Biochemist: The target is a hemerythrin-like domain-containing protein from Herminiimonas: MTTINAYLNADHPSCDTPFSELEDHARAGNWRQTKETFLTLQQALEQHLGMEEELLFPAFEKITGNRNGPTGIMRMEHGLIRNILVRMAYALAQRDAADFLHHADTLLTTLQQHNLKEVNILRLMADCILLSKHVDIIDATTPRTAVSA

The starting minibinder is: SDRPLSLDEIRALAVERFGEAGLEVSRLTPSEFSLVEMLDALLELGGATEAETAREIERAIRVIEKYRRQ

The predicted pose of the binder on its target:
């Protein structure tokens, strides 16, 4: 279906852009810029995580009746990301560059792994829904979706 | 359709379809719009009616706006 292809090819939000700046500021002891960059990163991550948790995950779980599948994995990893952010905020408040940079490295690694799983899980969600419908052909003739395959 | 549409064409069709349902999505960022498109696709695959989908997309826009104000 065309809509599913658009969903699979859509740009997925990433928080990589300010990360090197964040680390550079912390290494230099530029705590004002470290704080500003961190808060920007934190806000972007919270928007992404929160919107998925309030909108996307509940829709999938309602459709499949399953909270322990791909969305369960995603929710768990969202918790890990938030825990790392808390530790970074504490290190920032203490102006502890070594501790901040340690947790920033952990966050980067965690985000990279999460993003890889996220793309695969979104594909699996689409596949699970298609398989659960068993291609009943119910929507194959729907006029609007006729622009899709 | 006999041939694949570009991503820009798919997006433009979606914006028009949402507008026909009275939903304002033209001001969403690309990442926000992608989330709305994903939600729309999931609801459609799950068998939601057009009215149910429109209500859920309208709620999604309000949630997005809530996060912008934080």
């Amino acid at each position: 279906m065309t809509t599913i292809n658009a969903y699979l090819n859509a740009d997925h939000p990433s928080c990589d852009t300010p990360f090197s700046e964040l680390e550079d500021h912390a290494r230099a002891g530029n705590w004002r810029q470290t704080k500003e960059t961190f808060l920007t990163l934190q806000q972007a991550l919270e928007q992404h995580l929160g919107m998925e948790e309030e909108l996307l995950f509940p829709a999938f779980e309602k459709i499949t009746g399953n909270r322990n599948g791909p969305t369960g994995i995603m929710r768990m990893e969202h918790g890990l990301i938030r825990n790392i952010l808390v530790r970074m905020a504490y290190a920032l408040a203490q102006r502890d560059a070594a501790d901040f940079l340690h947790h920033a490295d952990t966050l980067l690694t965690t985000l990279q792994q999460h993003n890889l799983k996220e793309v695969n899980i979104l594909r699996l969600m689409a596949d699970c829904i298609l398989l659960s419908k068993h291609v009943d052909i119910i929507d194959a003739t729907t006029p609007r979706t006729a622009v899709s395959a | 359709s006999d041939r694949p549409l570009s991503l820009d064409e798919i997006r433009a069709l979606a914006v028009e379809r949402f507008g026909e349902a009275g939903l304002e999505v033209s001001r969403l960022t690309p990442s926000e719009f992608s989330l709305v498109e994903m939600l729309d696709a999931l609801l459609e695959l799950g068998g939601a009616t057009e009215a149910e989908t429109a209500r859920e997309i309208e709620r999604a826009i309000r949630v997005i706006e809530k996060y912008r104000r934080q």

Structural biologist: All structures and binding effects here are computed, and only experiments could confirm them.

Biochemist: What happens with L35Y, L45I and Y67W?

Structural biologist: Binder Leu35 rests on target Met51 and Leu56, and binder Leu45 on target Met1 and Ile129. Binder Tyr67 lies along target Gly50 and Met51 and hydrogen-bonds to Gln47 and Glu54. The candidate ranks far worse, with no reliable placement. Larger rings may crowd the interface, and tryptophan lacks tyrosine's hydroxyl, but neither effect is isolated.

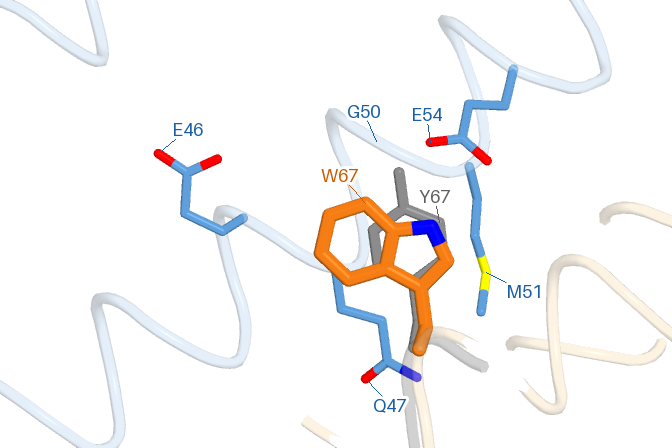
Y67W near target Gln47, Met51 and Glu54, with the old side chain gray, the new one orange and target residues blue. In every panel, a dashed line is a polar contact in that particular model; some don't hold up in repeat predictions, and the text doesn't count them.

Biochemist: And M38P with R59P?

Structural biologist: Binder Met38 touches target Tyr7, Leu56 and Leu122, while binder Arg59 grazes target Glu54 and Leu55. Predicted binding is weaker. The binder sits differently, and neither proline holds a contact. Both fall within helices, which proline tends to disrupt.

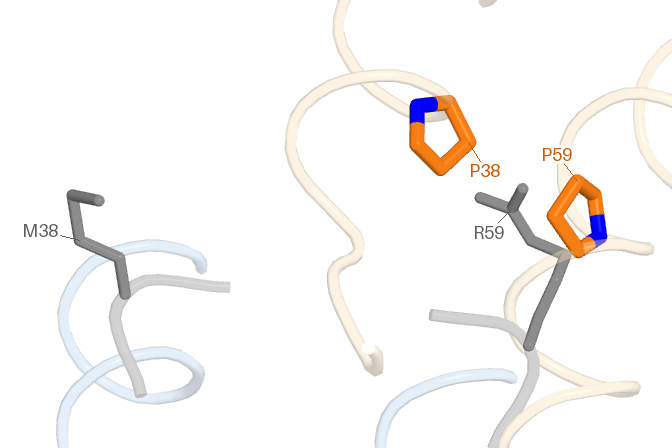
M38P and R59P, with the old binder laid onto the new pose and no target residue close enough to draw.

Biochemist: What about S1K, M38V and A60F?

Structural biologist: Binder Ser1 makes no lasting contact, Met38 has its hydrophobic partners, and Ala60 faces target Leu55. This ranks far worse, and the binding arrangement is uncertain. Valine may be too short for methionine's role, or phenylalanine too large for alanine's space.

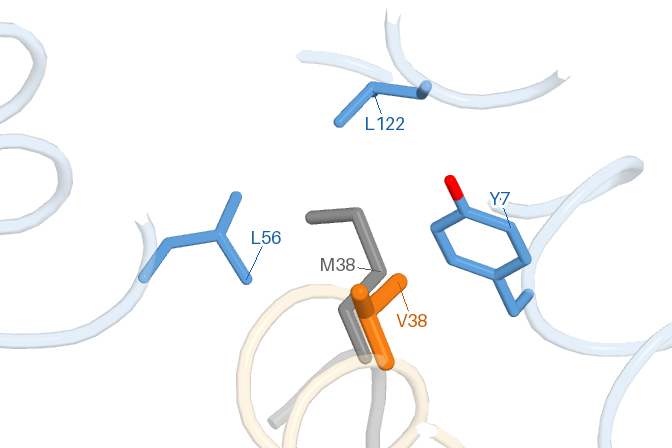
M38V overlaid on the earlier pose, near target Tyr7, Leu56 and Leu122.

Biochemist: How do L39I and A41E fare?

Structural biologist: Binder Leu39 meets target Leu55, and binder Ala41 brushes target Thr3. The ranking is about level, so the working design stays. Ile39 keeps Leu55, Glu41 hydrogen-bonds to Thr3, and binder Val63 gains target Met51. The added bonding may merely offset the cost of taking glutamate away from water.

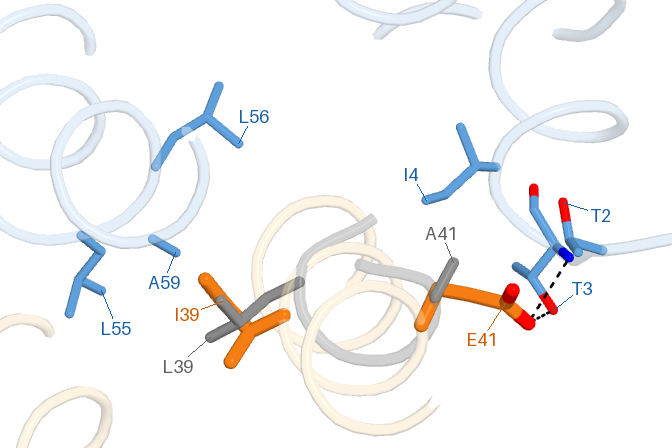
A41E and L39I near target Thr3, Leu55 and Leu56.

Biochemist: Suppose we take L7F and G46Q?

Structural biologist: Binder Leu7 skims target Ala6, and binder Gly46 skims target Ile63, Ile129 and Lys133. Predicted binding is much weaker, without a dependable pose. Glycine allows a close approach, which a glutamine side chain could obstruct, though phenylalanine may also contribute.

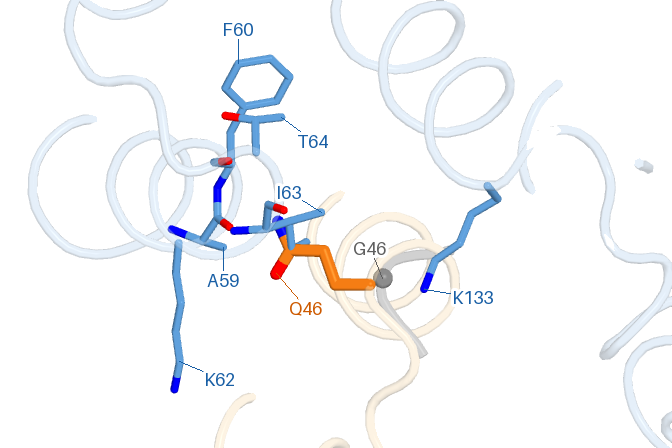
G46Q overlaid on the earlier pose, near target Ile63 and Lys133.

Biochemist: What comes of M38V, G47E and R59K?

Structural biologist: Besides the hydrophobic contacts of binder Met38, only glancing ones are involved: binder Gly47 with target Lys133, and binder Arg59 with target Glu54 and Leu55. The candidate ranks far worse and cannot be placed with confidence. Valine again comes under suspicion, being short and poorly suited to helices, but losing a flexible loop glycine could matter too.

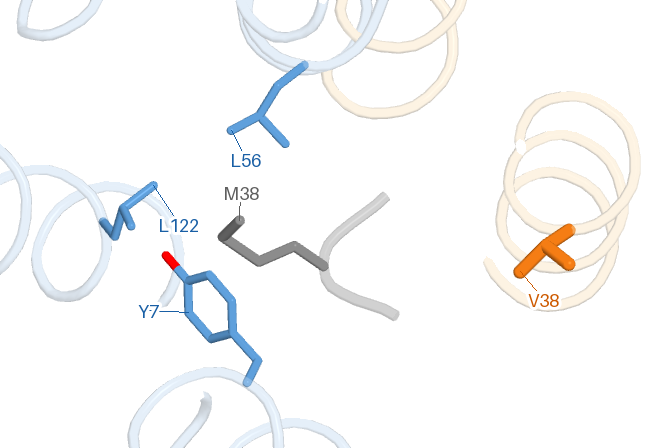
M38V superimposed on the earlier pose, beside target Tyr7, Leu56 and Leu122.

Biochemist: And R17H, A41F and R68L?

Structural biologist: Binder Arg17 has no regular partner, binder Ala41 brushes target Thr3, and binder Arg68 just reaches target Gln43 and Gln47. Predicted binding is far weaker, with no trustworthy arrangement. Such light contacts don't explain a loss this large.

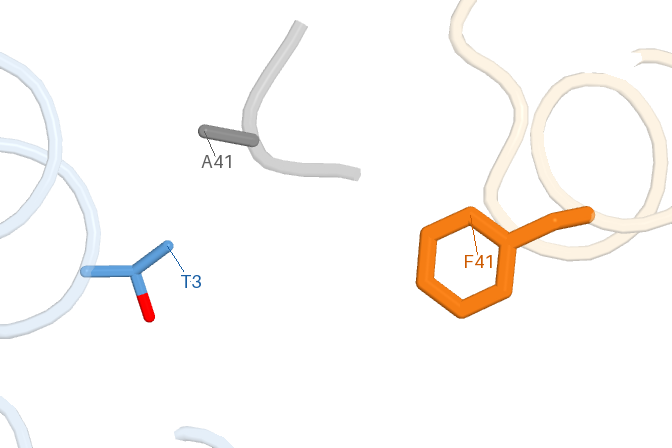
A41F overlaid on the earlier pose, near target Thr3.

Biochemist: What if L7F comes with A60E?

Structural biologist: Binder Leu7 is at the fringe, by target Ala6, and binder Ala60 sits against target Leu55. The pair ranks far worse, leaving the pose unresolved. A charge pressed against leucine is plausibly costly, although L7F has already appeared in another much weaker prediction.

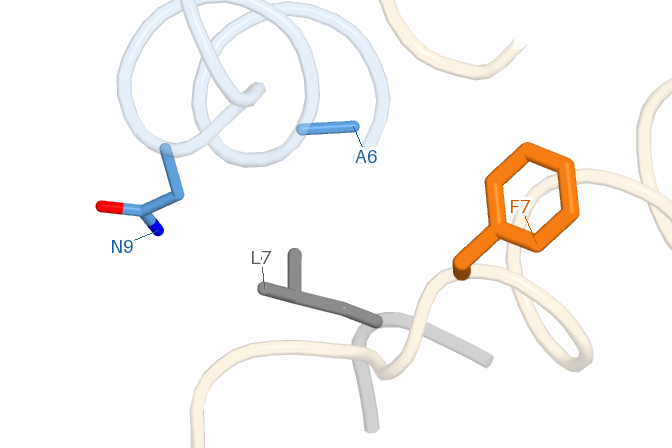
L7F overlaid on the earlier pose, near target Ala6 and Asn9.

Biochemist: How about L35A and K66E?

Structural biologist: Binder Leu35 covers target Met51 and Leu56, and binder Lys66 forms a salt bridge with target Glu54. Predicted binding weakens greatly, and no convincing complex emerges. Alanine probably leaves a gap, while glutamate would turn attraction into repulsion. Either could suffice.

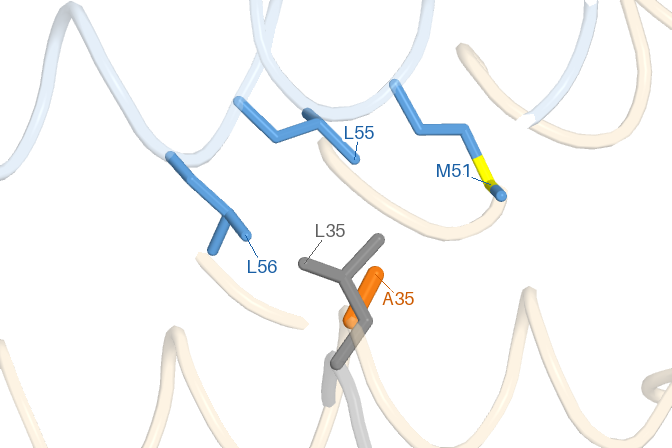
L35A near target Met51, Leu55 and Leu56.

Biochemist: Where do L42Y and L45V land?

Structural biologist: Binder Leu42 contacts target Leu56, and binder Leu45 contacts target Met1 and Ile129. They rank far worse. Tyr42 spreads across target Leu56, Ala59, Ile63, Met125 and Ile129, and Val45 trades target Met1 for Ile63. Binder Tyr67 loses its backbone hydrogen bond to target Gln47. Wider contact need not mean better fit, and the ring may be too bulky here.

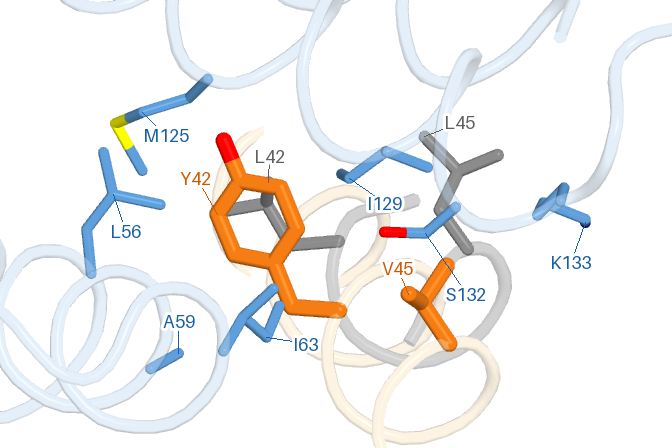
L42Y and L45V near target Leu56, Ile63, Met125 and Ile129.

Biochemist: What do S1L and A60M do?

Structural biologist: Binder Ser1 is free of steady contacts, and binder Ala60 adjoins target Leu55. The result ranks far worse, with the binder's position in doubt. Aromatic, charged and now flexible hydrophobic replacements for Ala60 have all accompanied large losses, suggesting that space is the limit.

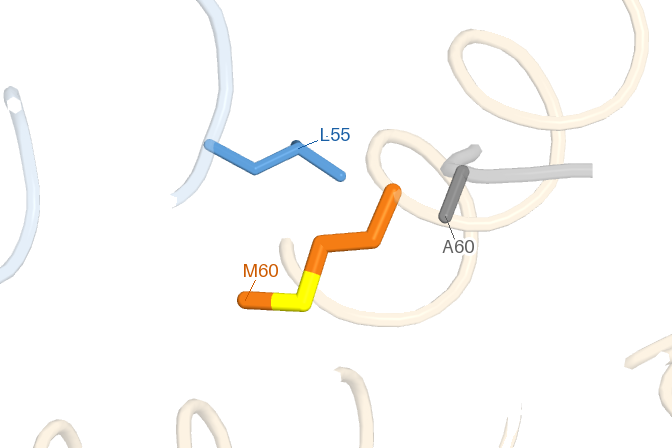
A60M beside target Leu55.

Biochemist: And S31V, S34A and V63I?

Structural biologist: Binder Ser31 touches target Pro13, binder Ser34 grazes target Ala10, and binder Val63 rests against target Glu54 and Leu55. Predicted binding is much weaker, and no placement is secure. Removing the hydroxyls or enlarging the valine might upset a close fit, but I cannot separate these effects.

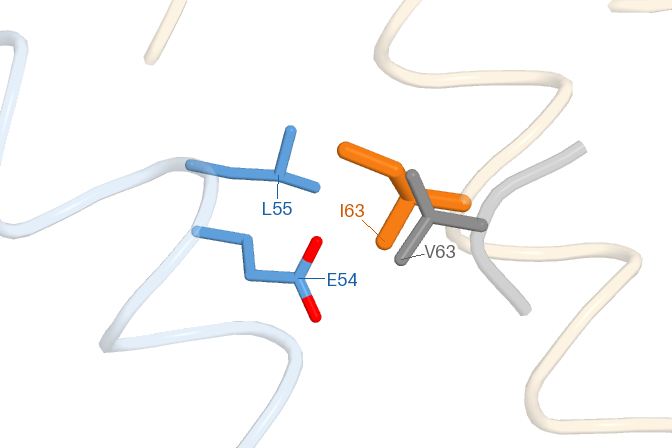
V63I beside target Glu54 and Leu55.

Biochemist: What about S31I, E44K and A60N?

Structural biologist: Binder Ser31 meets target Pro13, binder Glu44 brushes target Met1, and binder Ala60 faces target Leu55. This combination ranks far worse and yields no credible pose. It again enlarges position 60 and removes the hydroxyl at 31, so both remain suspects.

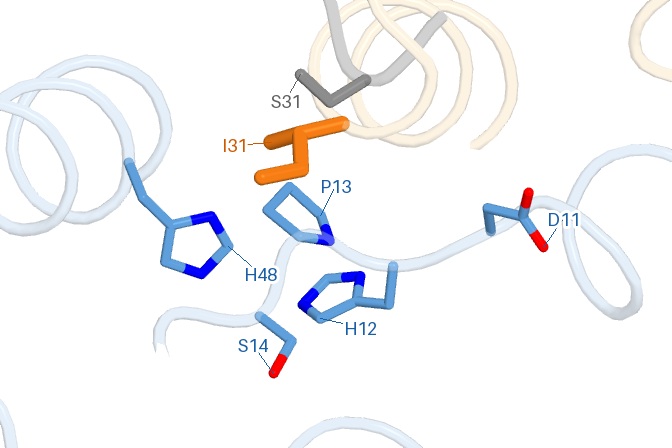
S31I overlaid on the earlier pose, near target Pro13 and His48.

Biochemist: How do S1I, L13E and A41N compare?

Structural biologist: Of binder Ser1, Leu13 and Ala41, only the alanine has a contact, a faint one with target Thr3. Predicted binding is essentially unchanged, and the working design is still the original. None of the replacements engages the target, which probably explains the tolerance. The binder moves somewhat, bringing its Leu42 to target Met125 and its Leu45 to target Ala126.

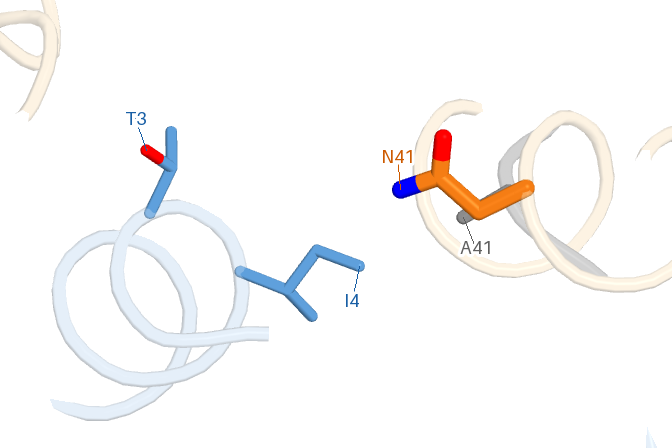
A41N near target Thr3 and Ile4.

Biochemist: And L39V with L45M?

Structural biologist: Binder Leu39 leans on target Leu55, and binder Leu45 on target Met1 and Ile129. The candidate ranks worse. Val39 retains Leu55, while Met45 keeps Ile129 but loses Met1. Leucine's shape may cover these hydrophobic surfaces better at one or both positions.

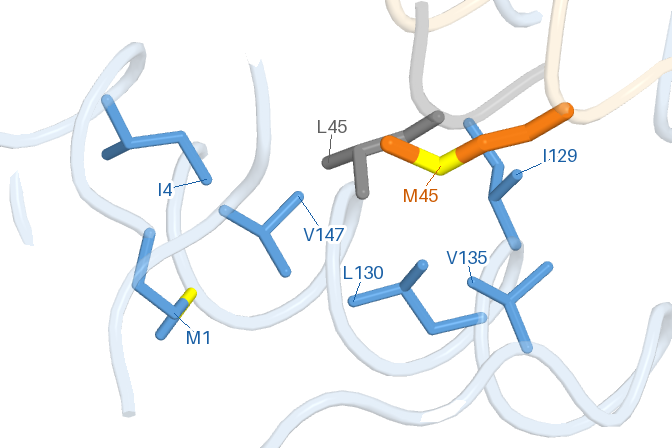
L45M near target Met1, Ile129 and Leu130.

Biochemist: What happens with M38Q and L42I?

Structural biologist: Binder Met38 touches target Tyr7, Leu56 and Leu122, and binder Leu42 shares Leu56. Predicted binding is stronger, and this becomes the working design. Gln38 keeps only Leu56, but Ile42 reaches target Leu56, Ala59, Phe60 and Met125.

The binder resettles, its Arg59 meeting target Leu55 and its Val63 meeting target Met51. That comes despite binder Tyr67 losing its backbone bond to target Gln47, and binder Arg55 approaching the like charge of target Lys62. Isoleucine's branching may suit this hydrophobic patch, while glutamine preserves a reach that valine and proline lack. Neither change earns the credit alone.

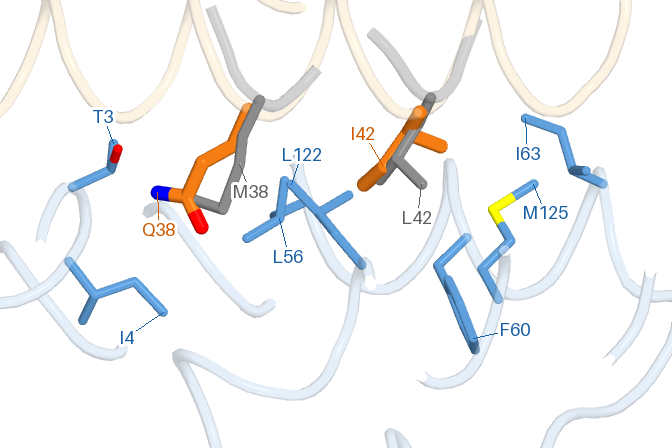
L42I and M38Q near target Leu56, Phe60, Leu122 and Met125.

Biochemist: From there, what about S31T and L35I?

Structural biologist: Binder Ser31 now has no steady partner, and binder Leu35 touches target Met51, Leu55 and Leu56. The pair ranks better, so both changes join the working design. Thr31 meets target Thr3 and His48, and Ile35 adds target Glu52. Binder Leu39 slips off target Leu55, and binder Lys66 and Tyr67 lose some packing against target Glu54.

Threonine keeps the hydroxyl that valine and isoleucine lacked at 31, and adds a methyl group. At 35, isoleucine preserves leucine's size and hydrophobicity. Both could improve the fit.

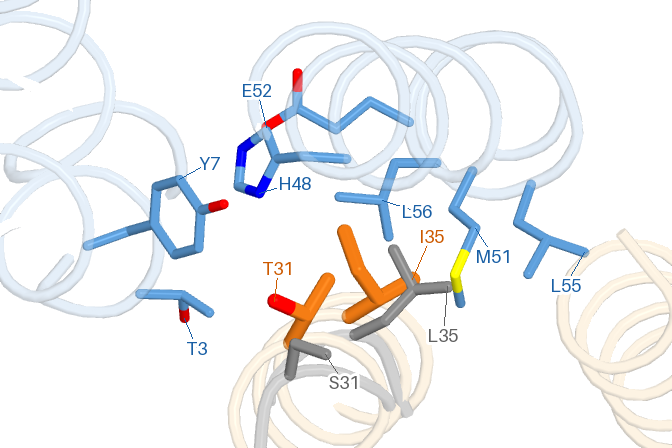
L35I and S31T near target Thr3, His48, Met51 and Glu52.

Biochemist: And D40L, E65Q and K66R?

Structural biologist: Binder Asp40 and Glu65 make no consistent contact, while binder Lys66 pairs with target Glu54. Predicted binding strengthens, and the working design takes all three. Arg66 keeps the salt bridge, and Leu40 and Gln65 remain unengaged. Binder Glu32 gains a hydrogen bond to target Gln47, and binder Leu39 recovers target Leu55. Binder Ile35 exchanges target Leu55 and Leu56 for His48, and binder Val63 leaves target Met51.

Arginine's broad charged group may pair better with glutamate. Removing two negative charges could also help near this acidic stretch of the target.

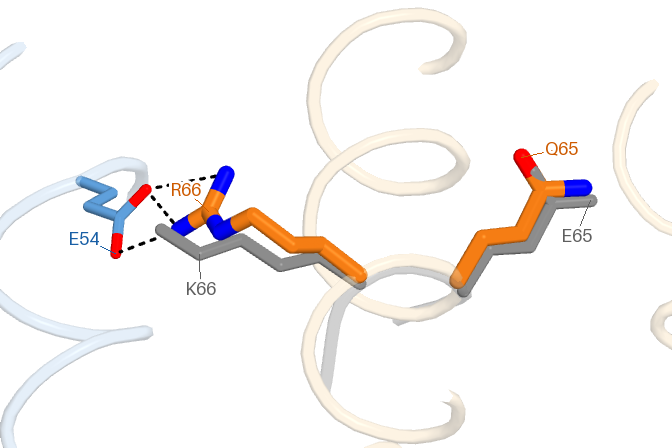
K66R and E65Q with target Glu54.

Biochemist: What do I35Q and I42L do?

Structural biologist: Binder Ile35 contacts target His48, Met51 and Glu52, and binder Ile42 contacts target Leu56, Ala59, Met125 and Ile129. The candidate ranks far worse, so the working design stands. Gln35 hydrogen-bonds to His48 and keeps Met51, while Leu42 retains only Leu56 and Ile129.

As the binder shifts, its Thr31, Glu32 and Gln38 lose target His48, Met51 and Leu56, respectively. New contacts, including a hydrogen bond from binder Arg59 to the target Glu54 backbone, don't compensate. Polar bonding seems a poor substitute for hydrophobic fit, though the two changes remain entangled.

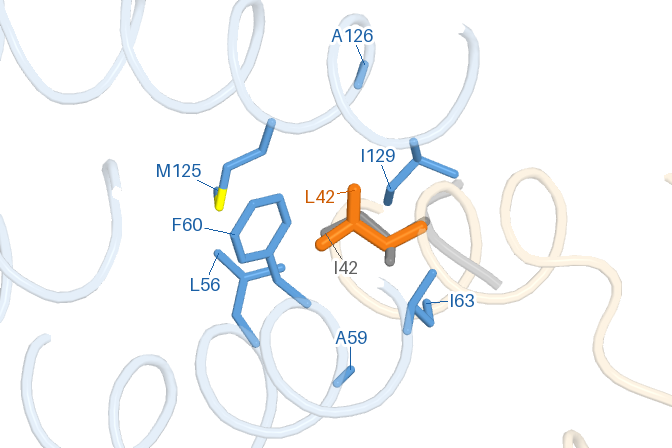
I42L near target Leu56, Ala59, Met125 and Ile129.

Biochemist: Which design is best overall?

Structural biologist: The one carrying S31T, L35I, M38Q, D40L, L42I, E65Q and K66R. It ranks far better than the start and has a confidently predicted interface: SDRPLSLDEIRALAVERFGEAGLEVSRLTPTEFSIVEQLLAILELGGATEAETAREIERAIRVIQRYRRQ

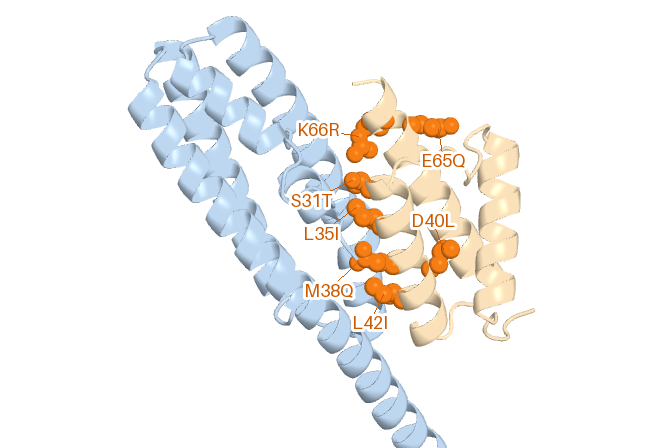
The final complex, with the target pale blue, the binder pale orange and the changed side chains as orange spheres.

Biochemist: So what does this target want from a binder?

Structural biologist: The predictions favor medium-sized hydrophobic side chains along the binder's second helix. Ile35 covers target His48, Met51 and Glu52, and Leu39 meets target Leu55. Ile42 fits among target Leu56, Ala59, Met125 and Ile129, while Leu45 contacts target Ala126 and Ile129 and bonds through backbone to Lys133. Position 38 suits a long, unbranched residue such as glutamine, reaching target Leu56 and Leu122, and position 31 suits a small hydroxyl-bearing one beside target His48.

On the third helix, they favor compact Ala60 and Val63 against target Leu55, with Ile64 on target Met51. Polar contacts complete the interface: target Glu54 takes a positive charge at binder position 66 and a hydrogen bond from Tyr67, and target Gln47 bonds to binder Glu32.

They disfavor helical prolines, anything larger than alanine at 60, valine at 38, aromatic rings at 35 or 42, a tiny or polar residue at 35, and a negative charge at 66. Since every change came with others, these preferences are inferences from combinations.